A minibinder against a RES domain-containing protein from Pseudomonas

The site on this target poses a mixed chemical problem. Its middle is a greasy surface of leucine, alanine and phenylalanine side chains on helices, which calls for matching nonpolar groups. Around it lie charged residues of both signs and loops with exposed backbone, which call for polar partners. A binder has to cover the first without neglecting the second. The target is a RES domain-containing protein, and the sequence below may be one domain of it.

The structures and the changes in binding reported on this page are computational predictions, not experimental measurements. Whether any of these designs really binds is unknown.

Target sequence: MNPLPWDKHWYAWRLDPEVYGGTWDSGIGSKLKGGRWNIPGRRVVYASVDPSSAILEVAANRSFDALDREPYVLTCFEVISDAKVKIVQPEEVPNPYWLSPAQPSPNQQLFADALLAEHPFVLIPSAATRHSWNLLVSCDLAEGQFRMVSQERFGLDTRLLAEMALV

Starting binder sequence, 81 residues: MKEEMEELIEQVREVIKNGKNDPEAERKLLSALRVYRIYSRRVETEKNPEKKAFAKNLSEKAKEMAETLLEELKEQQKERQ

In silico complex, binder last:
């Protein structure tokens, strides 16, 4: 999937527990603990360019039961049309195994954190949903350049849990 | 679609049975498979066109994620032999 055109409004999605829906744009978790693409100290919002990918990121990284046990919200936000976005191709990542489910390498984190120090928005191909992108927002640099469009409750239909146990 | 789902489930069972998989990759595969199964059924019962299109998109992406992880696990098992 190709990135959105430079001069168009961008939309991105993220899924959060409802209790944290009001702080969807804070980047506090990534600042405190780092993330796949940043070291601790930088407020970074991780998002997907489509809502299905945002849901699958959470489903893949948390237990399936977590999505059932508490309410979640799906936040859609937009990025202003003249925002500067750095696009990272897979071959630019200094870890050829960056799709690995293990902890991200320090080199991978330092590489992307350096980009987030200079670019308010970074697009990186999604490891979880091939042919889609993650949008990383460097919160301090991106202030005033992105805003919520909608936030709605999301939940899986749990009536299929007994059937899922057969796998 | 139902036939494809049954084939995918059987391949997943075989990969799990062969064992020695990376636990995180296996968990992600199972999570993707569950999303695929749930939303494939939602497509069949949903009457609202927008919700149906959403369920179809989510099920298709979940299927793709599961197939990718399955192939990666199969490759890893072949390299250990």
């Amino acid at each position: 999937m190709n990135p959105l055109p430079w001069d168009k409004h961008w939309y991105a999605w993220r899924l959060d527990p409802e209790v944290y829906g009001g702080t969807w744009d804070s980047g506090i978790g990534s600042k405190l603990k780092g993330g796949r693409w940043n070291i601790p100290g930088r407020r970074v919002v991780y998002a997907s360019v489509d809502p299905s990918s945002a849901i699958l990121e959470v489903a893949a990284n948390r237990s399936f039961d977590a999505l059932d046990r508490e309410p979640y919200v799906l936040t859609c936000f937009e990025v202003i049309s003249d925002a500067k976005v750095k696009i990272v191709q897979p071959e630019e990542v200094p870890n050829p195994y960056w799709l690995s489910p293990a902890q991200p390498s320090p080199n991978q984190q330092l590489f992307a954190d350096a980009l987030l120090a200079e670019h308010p928005f970074v697009l990186i191909p999604s490891a979880a949903t091939r042919h889609s992108w993650n949008l990383l927002v460097s919160c301090d640099l991106a202030e005033g350049q992105f805003r919520m469009v909608s936030q709605e409750r999301f939940g899986l239909d749990t009536r299929l849990l007994a059937e899922m146990a057969l796998v | 679609m139902k036939e494809e789902m049954e084939e995918l489930i059987e391949q997943v069972r075989e990969v799990i049975k062969n064992g020695k998989n990376d636990p995180e990759a296996e968990r992600k595969l199972l999570s993707a498979l569950r999303v695929y199964r749930i939303y494939s059924r939602r497509v069949e019962t949903e009457k609202n066109p927008e919700k149906k299109a959403f369920a179809k998109n989510l099920s298709e992406k979940a299927k793709e994620m599961a197939e990718t992880l399955l192939e990666e696990l199969k490759e890893q098992q072949k390299e250990r032999q």

In the starting model, binder helices 2 and 3 covered most of the site. Binder V35 and I38 on helix 2 packed against target F64, with V35 also on target L56. On helix 3, binder F54, L58 and M65 packed along the target helix containing I55 and L56. Polar contacts lay around them, such as binder N57 with target S52. Each mutant below was compared with the working design, meaning the best design by the score up to that point.

1. The first mutant carried the substitution E24Y, near the start of helix 2. It was inferior by the score to the starting design, which stayed the working design. Binder E24 had made only slight contact with target P101. Y24 packed on target A102 and Q103 in the same loop, while binder L58 lost its packing on target L56. The larger aromatic side chain did find new contacts, but these perhaps did not make up for the weaker hold on the greasy centre.

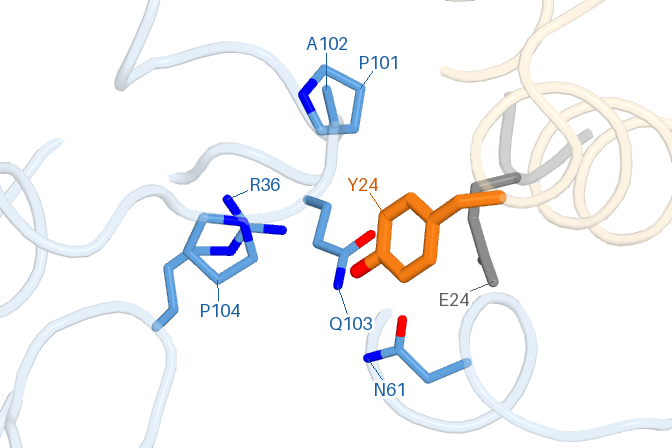
Binder E24Y, with the old side chain in gray, the new one in orange and target residues R36, N61, P101, A102, Q103 and P104 in blue. Each close-up shows one of several predicted models, with close polar atoms joined by dashes; some don't hold up in repeat predictions, and the text doesn't count them.

2. The next mutant had V35I, in the middle of helix 2. Predicted binding was improved, and V35I entered the working design. Both side chains packed on target L56 and F64. Elsewhere, binder S31 gained packing on target A59, R41 gained packing on M164, and R37 gained a hydrogen bond to the backbone of A165; binder Y39 lost target L156. Isoleucine is slightly larger than valine and just as nonpolar, so a fuller fit against the same greasy residues is a likely reason.

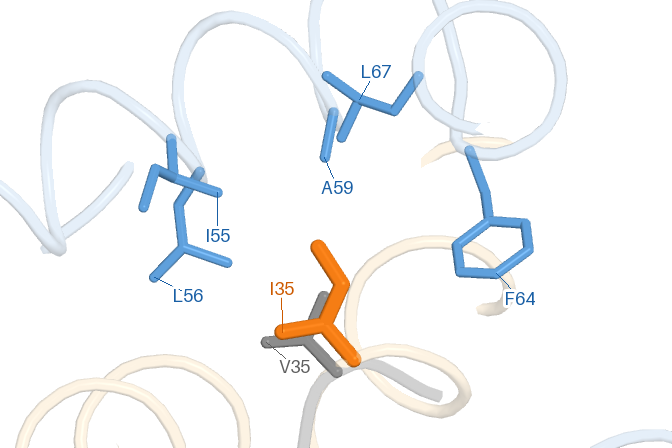
Binder V35I beside target residues I55, L56, A59, F64 and L67.

3. I38L was tried about one helical turn further along helix 2. This mutant was superior by the score and became the working design. Binder I38 had packed on target F64 and L161; L38 kept F64 and exchanged L161 for L156. Binder Y39 regained target L156 and K61 gained packing on D50, while R34 lost L161 and R41 lost M164. Leucine and isoleucine are equally large and similarly greasy, so the difference probably lay in side-chain shape.

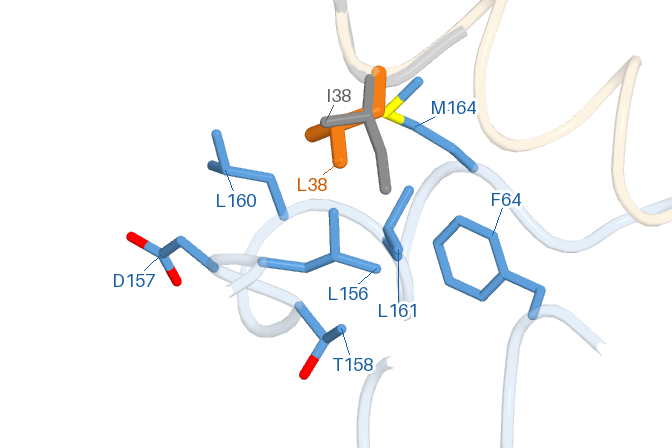
Binder I38L beside target residues F64, L156, D157, T158, L160, L161 and M164.

4. R42K changed a residue toward the end of helix 2. Predicted binding was essentially unchanged, and the substitution was not carried forward. R42 had lightly touched target G155, L156 and D157, whereas K42 packed on target L160. Binder R41 gained a hydrogen bond to the backbone of L160, but contacts of binder L33, E64 and T68 with target V167, H131 and R130 were lost. The positive charge was kept, which may be why so little changed.

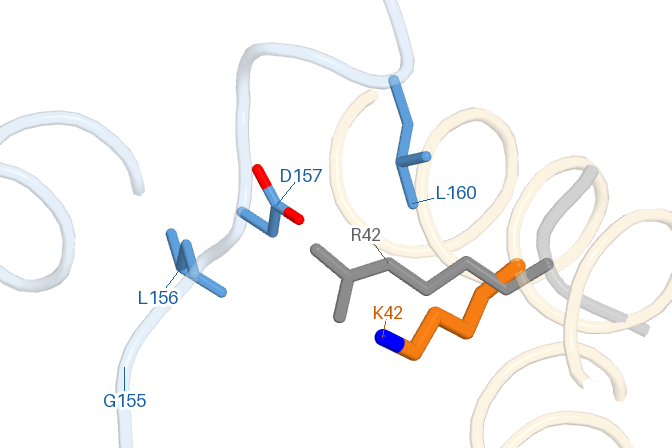
Binder R42K beside target residues G155, L156, D157 and L160.

5. This mutant combined E24N, R27W and K28R, all in the first part of helix 2. Predicted binding was much reduced, and the working design stayed as it was. N24 had no steady contact with the target. W27 spread over target A60, N61, R62 and S63, where R27 had packed on S63 alone. R28 kept its predecessor's hydrogen bond to the backbone of P101 and added one to the backbone of A60. Binder S31 lost its hydrogen bond to the backbone of A59. The contacts do not account for so large a drop, and the substitutions cannot be separated here.

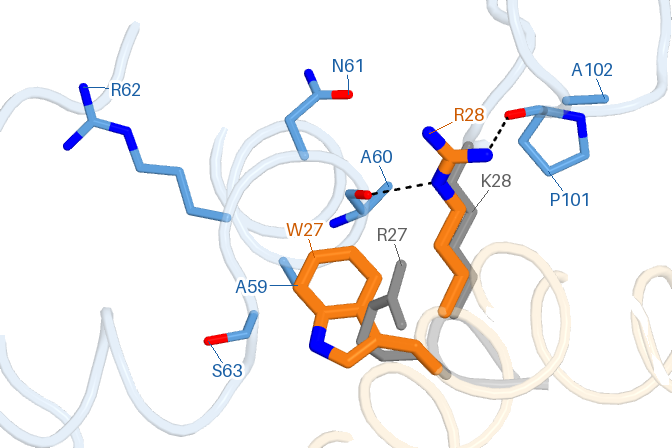
Binder R27W and K28R beside target residues A59, A60, N61, R62, S63, P101 and A102.

6. M65I was placed on helix 3, facing the greasy patch from the other side. The mutant was inferior by the score, so M65 was retained. The methionine had packed on target L56, A60 and A128; the isoleucine held L56, picked up T129, and lost both alanines. Binder A62 also lost target L56, S31 its hydrogen bond to the backbone of A59, and K61 its packing on D50. Isoleucine is shorter than methionine, and its more limited reach is a plausible reason.

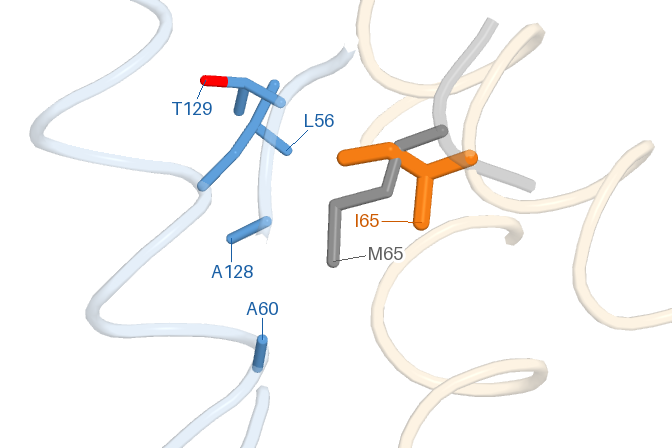
Binder M65I beside target residues L56, A60, A128 and T129.

7. R37V, on helix 2, replaced a charged side chain with a small nonpolar one. Predicted binding was about level with the working design, which was left as it stood. R37 had packed on target M164 and formed a hydrogen bond to its backbone; V37 kept only the packing. Binder R13 gained a hydrogen bond to the backbone of A165, and I9 gained packing on L166, while contacts of L33, Y39 and R41 were lost. Packing on M164 that survived the loss of charge may explain the tolerance.

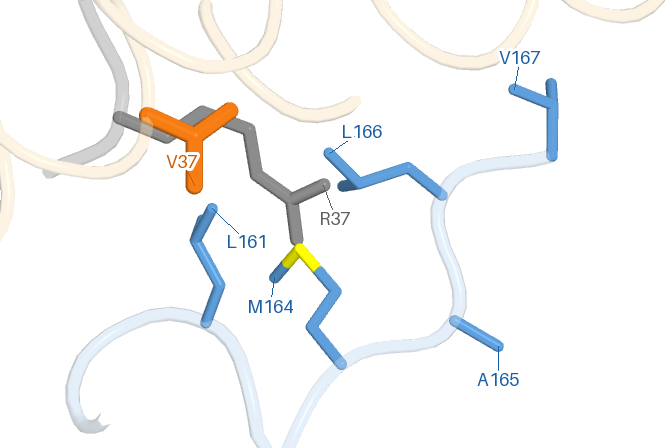
Binder R37V beside target residues L161, M164, A165, L166 and V167.

8. Here A32I on helix 2 was combined with E72M and R80N on helix 3. Predicted binding was improved, and all of these substitutions joined the working design. A32 had made no steady contact, whereas I32 packed on target L56, A59 and A60. E72 had only grazed the loop at L99, S100 and P101; M72 packed on S100 and P101. Position 80 had no steady contact before or after. Binder I35 gained target L156, L38 gained T158, and R42 gained a hydrogen bond to the backbone of L156, although some packing on V167 and M164 was lost. More nonpolar surface at the site is a reasonable explanation, but the gain cannot be assigned to any one substitution.

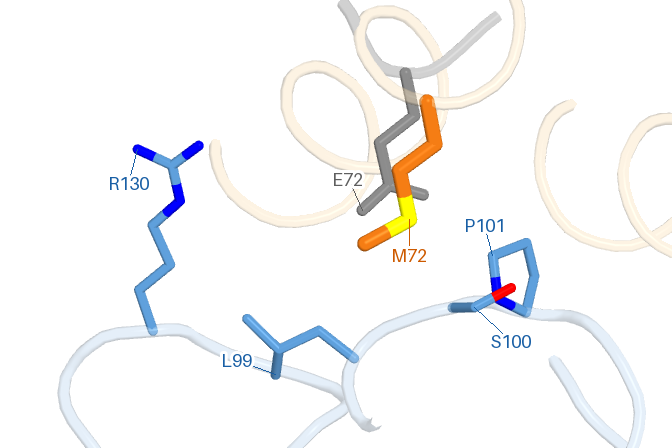
Binder E72M beside target residues L99, S100, P101 and R130.

9. M65F returned to the helix 3 position tested in mutant 6. By the score it matched the working design, and M65 was kept. F65 packed on target A60 and A128, where M65 had packed on L56 and A128. Phenylalanine is large and nonpolar like methionine, which probably let it serve here, whereas the shorter isoleucine had lost A128.

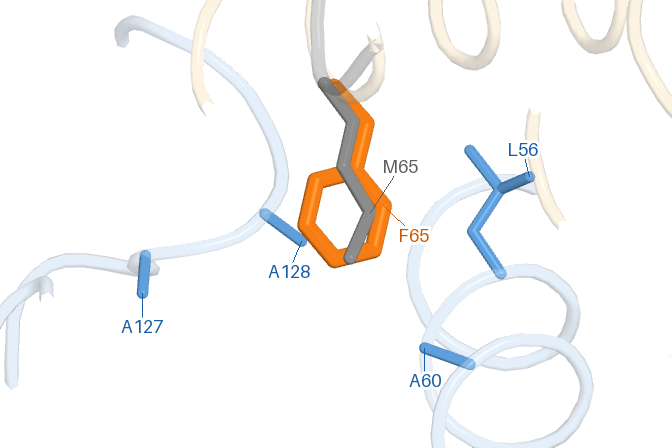
Binder M65F beside target residues L56, A60, A127 and A128.

10. I35S put a small polar side chain in the middle of helix 2. Predicted binding was much reduced, and the substitution was dropped. I35 had packed on target L56, A59, F64 and L156. S35 made only slight contact with the first three and none with L156. Binder L38 shifted from target L156 and T158 to L160, and R42 lost its hydrogen bond to the backbone of L156. Serine is smaller and more polar than isoleucine, a poor match for greasy neighbours, and that is the most likely reason for the fall.

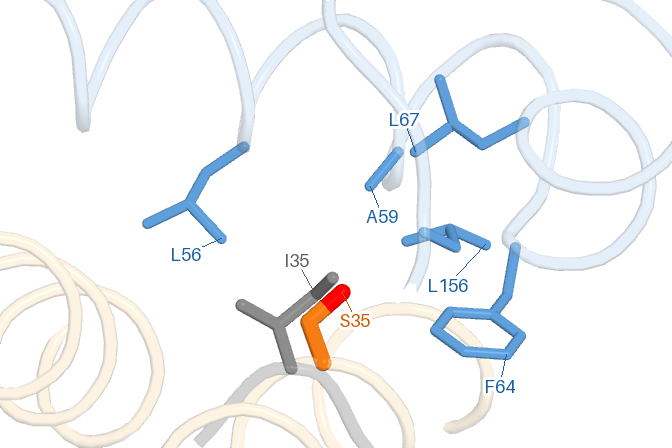
Binder I35S beside target residues L56, A59, F64, L67 and L156.

11. K28R was tested by itself, near the start of helix 2. Predicted binding was essentially unchanged, so K28 remained. K28 had packed on target A60, made a hydrogen bond to the backbone of P101 and sat close to R36, which has the same charge. R28 kept the hydrogen bond and packed on P101 instead of A60, while binder S31 lost its bond to the backbone of A59. Both side chains are long and positive, in keeping with the small effect. The heavy loss in mutant 5 therefore probably came from E24N, R27W or the combination, though the working design had changed in between.

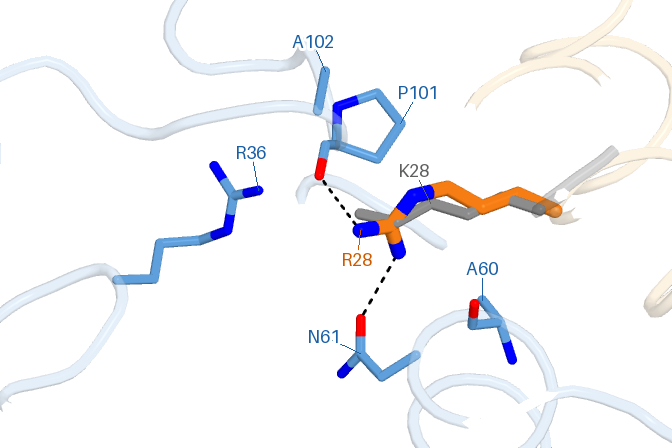
Binder K28R beside target residues R36, A60, N61, P101 and A102.

12. I35V restored the valine of the starting design at position 35. Its score was about the same as the working design's, and I35 stayed. V35 packed on target L56 and F64 but no longer on A59 or L156. Valine is smaller yet still nonpolar, which may be enough here. The advantage seen for isoleucine in mutant 2 thus did not clearly reappear once other residues had changed.

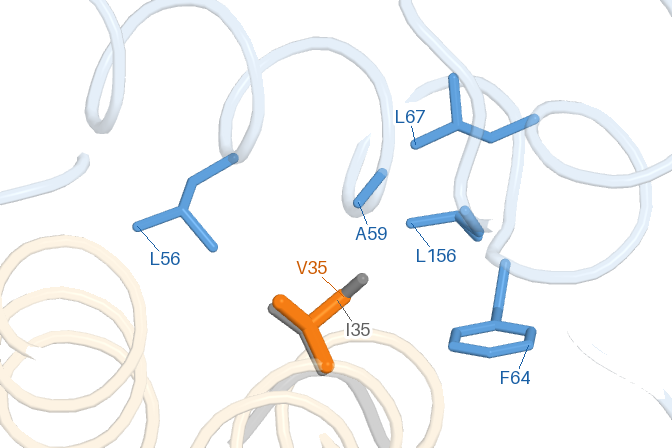
Binder I35V beside target residues L56, A59, F64, L67 and L156.

13. K61E reversed the charge of a residue on helix 3. Predicted binding was about unchanged, and the lysine was retained. K61 had packed on target D50 and S52. E61 still packed on S52 and made a hydrogen bond to S53, but its negative charge lay close to that of D50. The new hydrogen bond may have offset the unfavourable pairing of like charges.

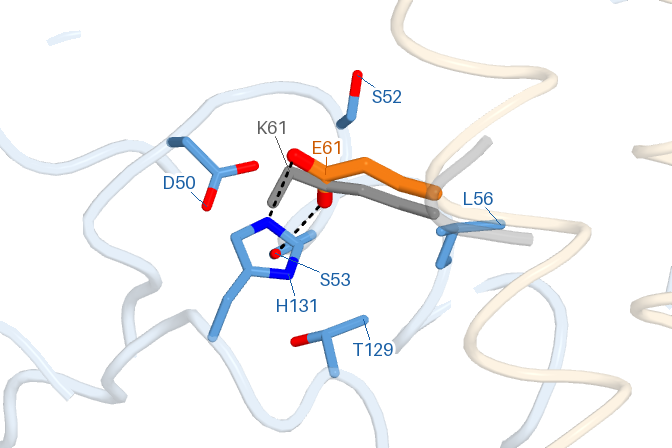
Binder K61E beside target residues D50, S52, S53, L56, T129 and H131.

14. I32V trimmed the helix 2 side chain introduced in mutant 8. The outcome was a score close to the working design's, and I32 was kept. I32 had packed on target L56, A59 and A60, while V32 packed only on A60. The position remained nonpolar, which may matter more than the lost contacts.

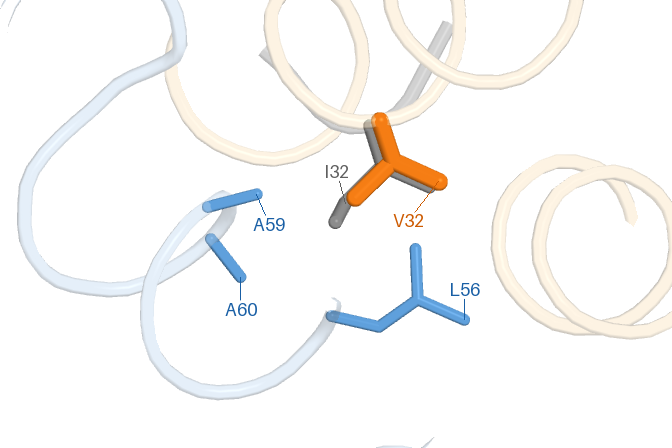
Binder I32V beside target residues L56, A59 and A60.

15. R42K and T45I near the end of helix 2 were joined by K74R on helix 3. Together they left predicted binding about unchanged, and none was adopted. K42 packed on target L160, giving up R42's packing on L161 and its hydrogen bond to the backbone of L156. I45 also packed on L160, where T45 had made no steady contact; position 74 made none in either form. Binder L38 lost T158 and gained L160 and L161, and I35 lost L156. Gains and losses may simply have balanced, but individual effects are hidden by the combination.

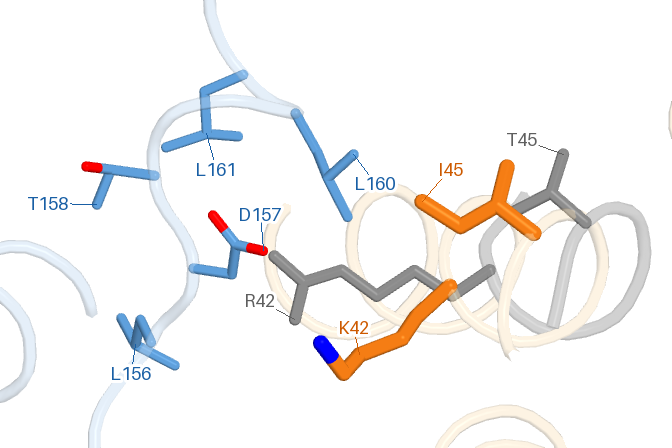
Binder R42K and T45I beside target residues L156, D157, T158, L160 and L161.

16. T68S made a small change on helix 3. The mutant was level with the working design by the score, and T68 stayed. T68 had only brushed target R130, and S68 brushed R130 and P101. Both side chains are small and carry a hydroxyl, so a minimal effect is unsurprising.

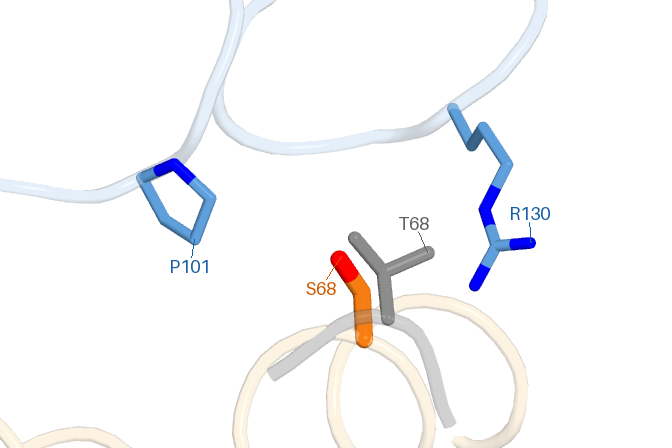
Binder T68S beside target residues P101 and R130.

17. S31F placed a large aromatic side chain on helix 2. Predicted binding was much reduced, and S31 was kept. S31 had packed on target S63 and made hydrogen bonds to the backbone of A59 and F64. F31 lost those bonds but packed on A59, F64, L67 and L161, while binder I32 lost L56 and A59. The added bulk probably disturbed a position suited to a small polar residue, even though it found greasy partners.

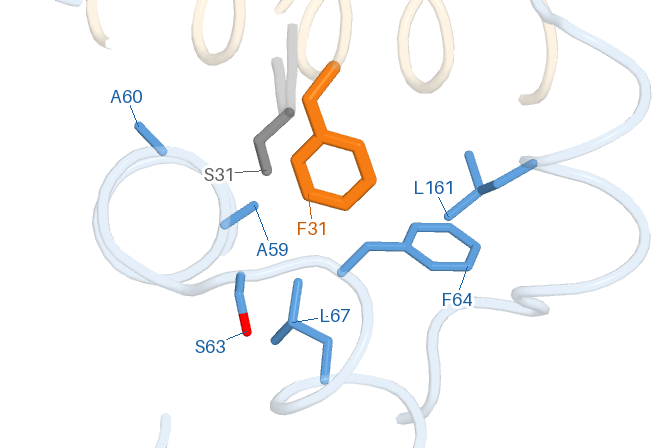
Binder S31F beside target residues A59, A60, S63, F64, L67 and L161.

The best design overall was therefore mutant 8, which carries A32I, V35I, I38L, E72M and R80N relative to the start. Its predicted binding was much improved over the starting design, and the model was confident of its interface.

Final binder sequence: MKEEMEELIEQVREVIKNGKNDPEAERKLLSILRIYRLYSRRVETEKNPEKKAFAKNLSEKAKEMAETLLEMLKEQQKENQ

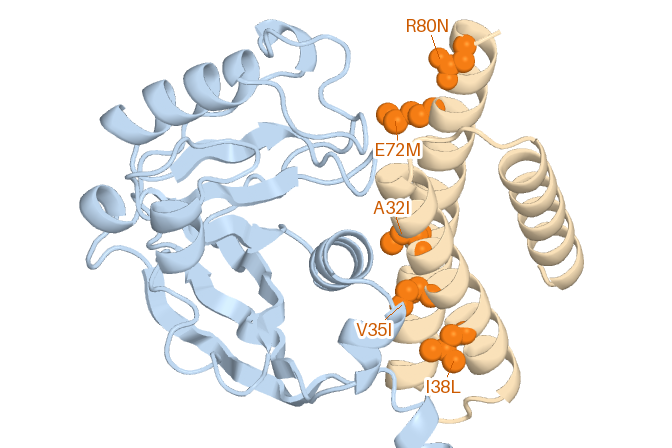
The whole final complex, with the target in pale blue, the binder in pale orange and side chains that differ from the start as orange spheres.

What this target wants from a binder, as far as the predictions go, is a nonpolar face on helix 2 set against target L56, A59, F64 and L156. Position 35 is the clearest case: isoleucine or valine served, and serine was heavily penalised. Leucine was favoured over isoleucine at position 38. Position 32 accepted isoleucine or valine, but the benefit of replacing alanine there was seen only alongside E72M and R80N, so it remains uncertain, as does the value of methionine at 72. On helix 3, position 65 favoured a long or large nonpolar side chain, methionine or phenylalanine, over isoleucine.

Position 31 needs the opposite treatment. The predictions favor keeping its small polar serine, which can reach target backbone, and avoiding phenylalanine. At 28 and 42, exchanging lysine and arginine made little difference when tested alone. Positions 37, 61 and 68 also tolerated the changes tried, so they offer little leverage on this evidence. The predictions disfavor tyrosine at 24, and tryptophan at 27 is suspect, though it was never tested alone. Binder F54, N57 and L58 contact the target in the final model but were never varied, so their importance is only suggested. The broader lesson is that new contacts alone did not ensure a better prediction: E24Y and S31F both gained packing and still fell behind.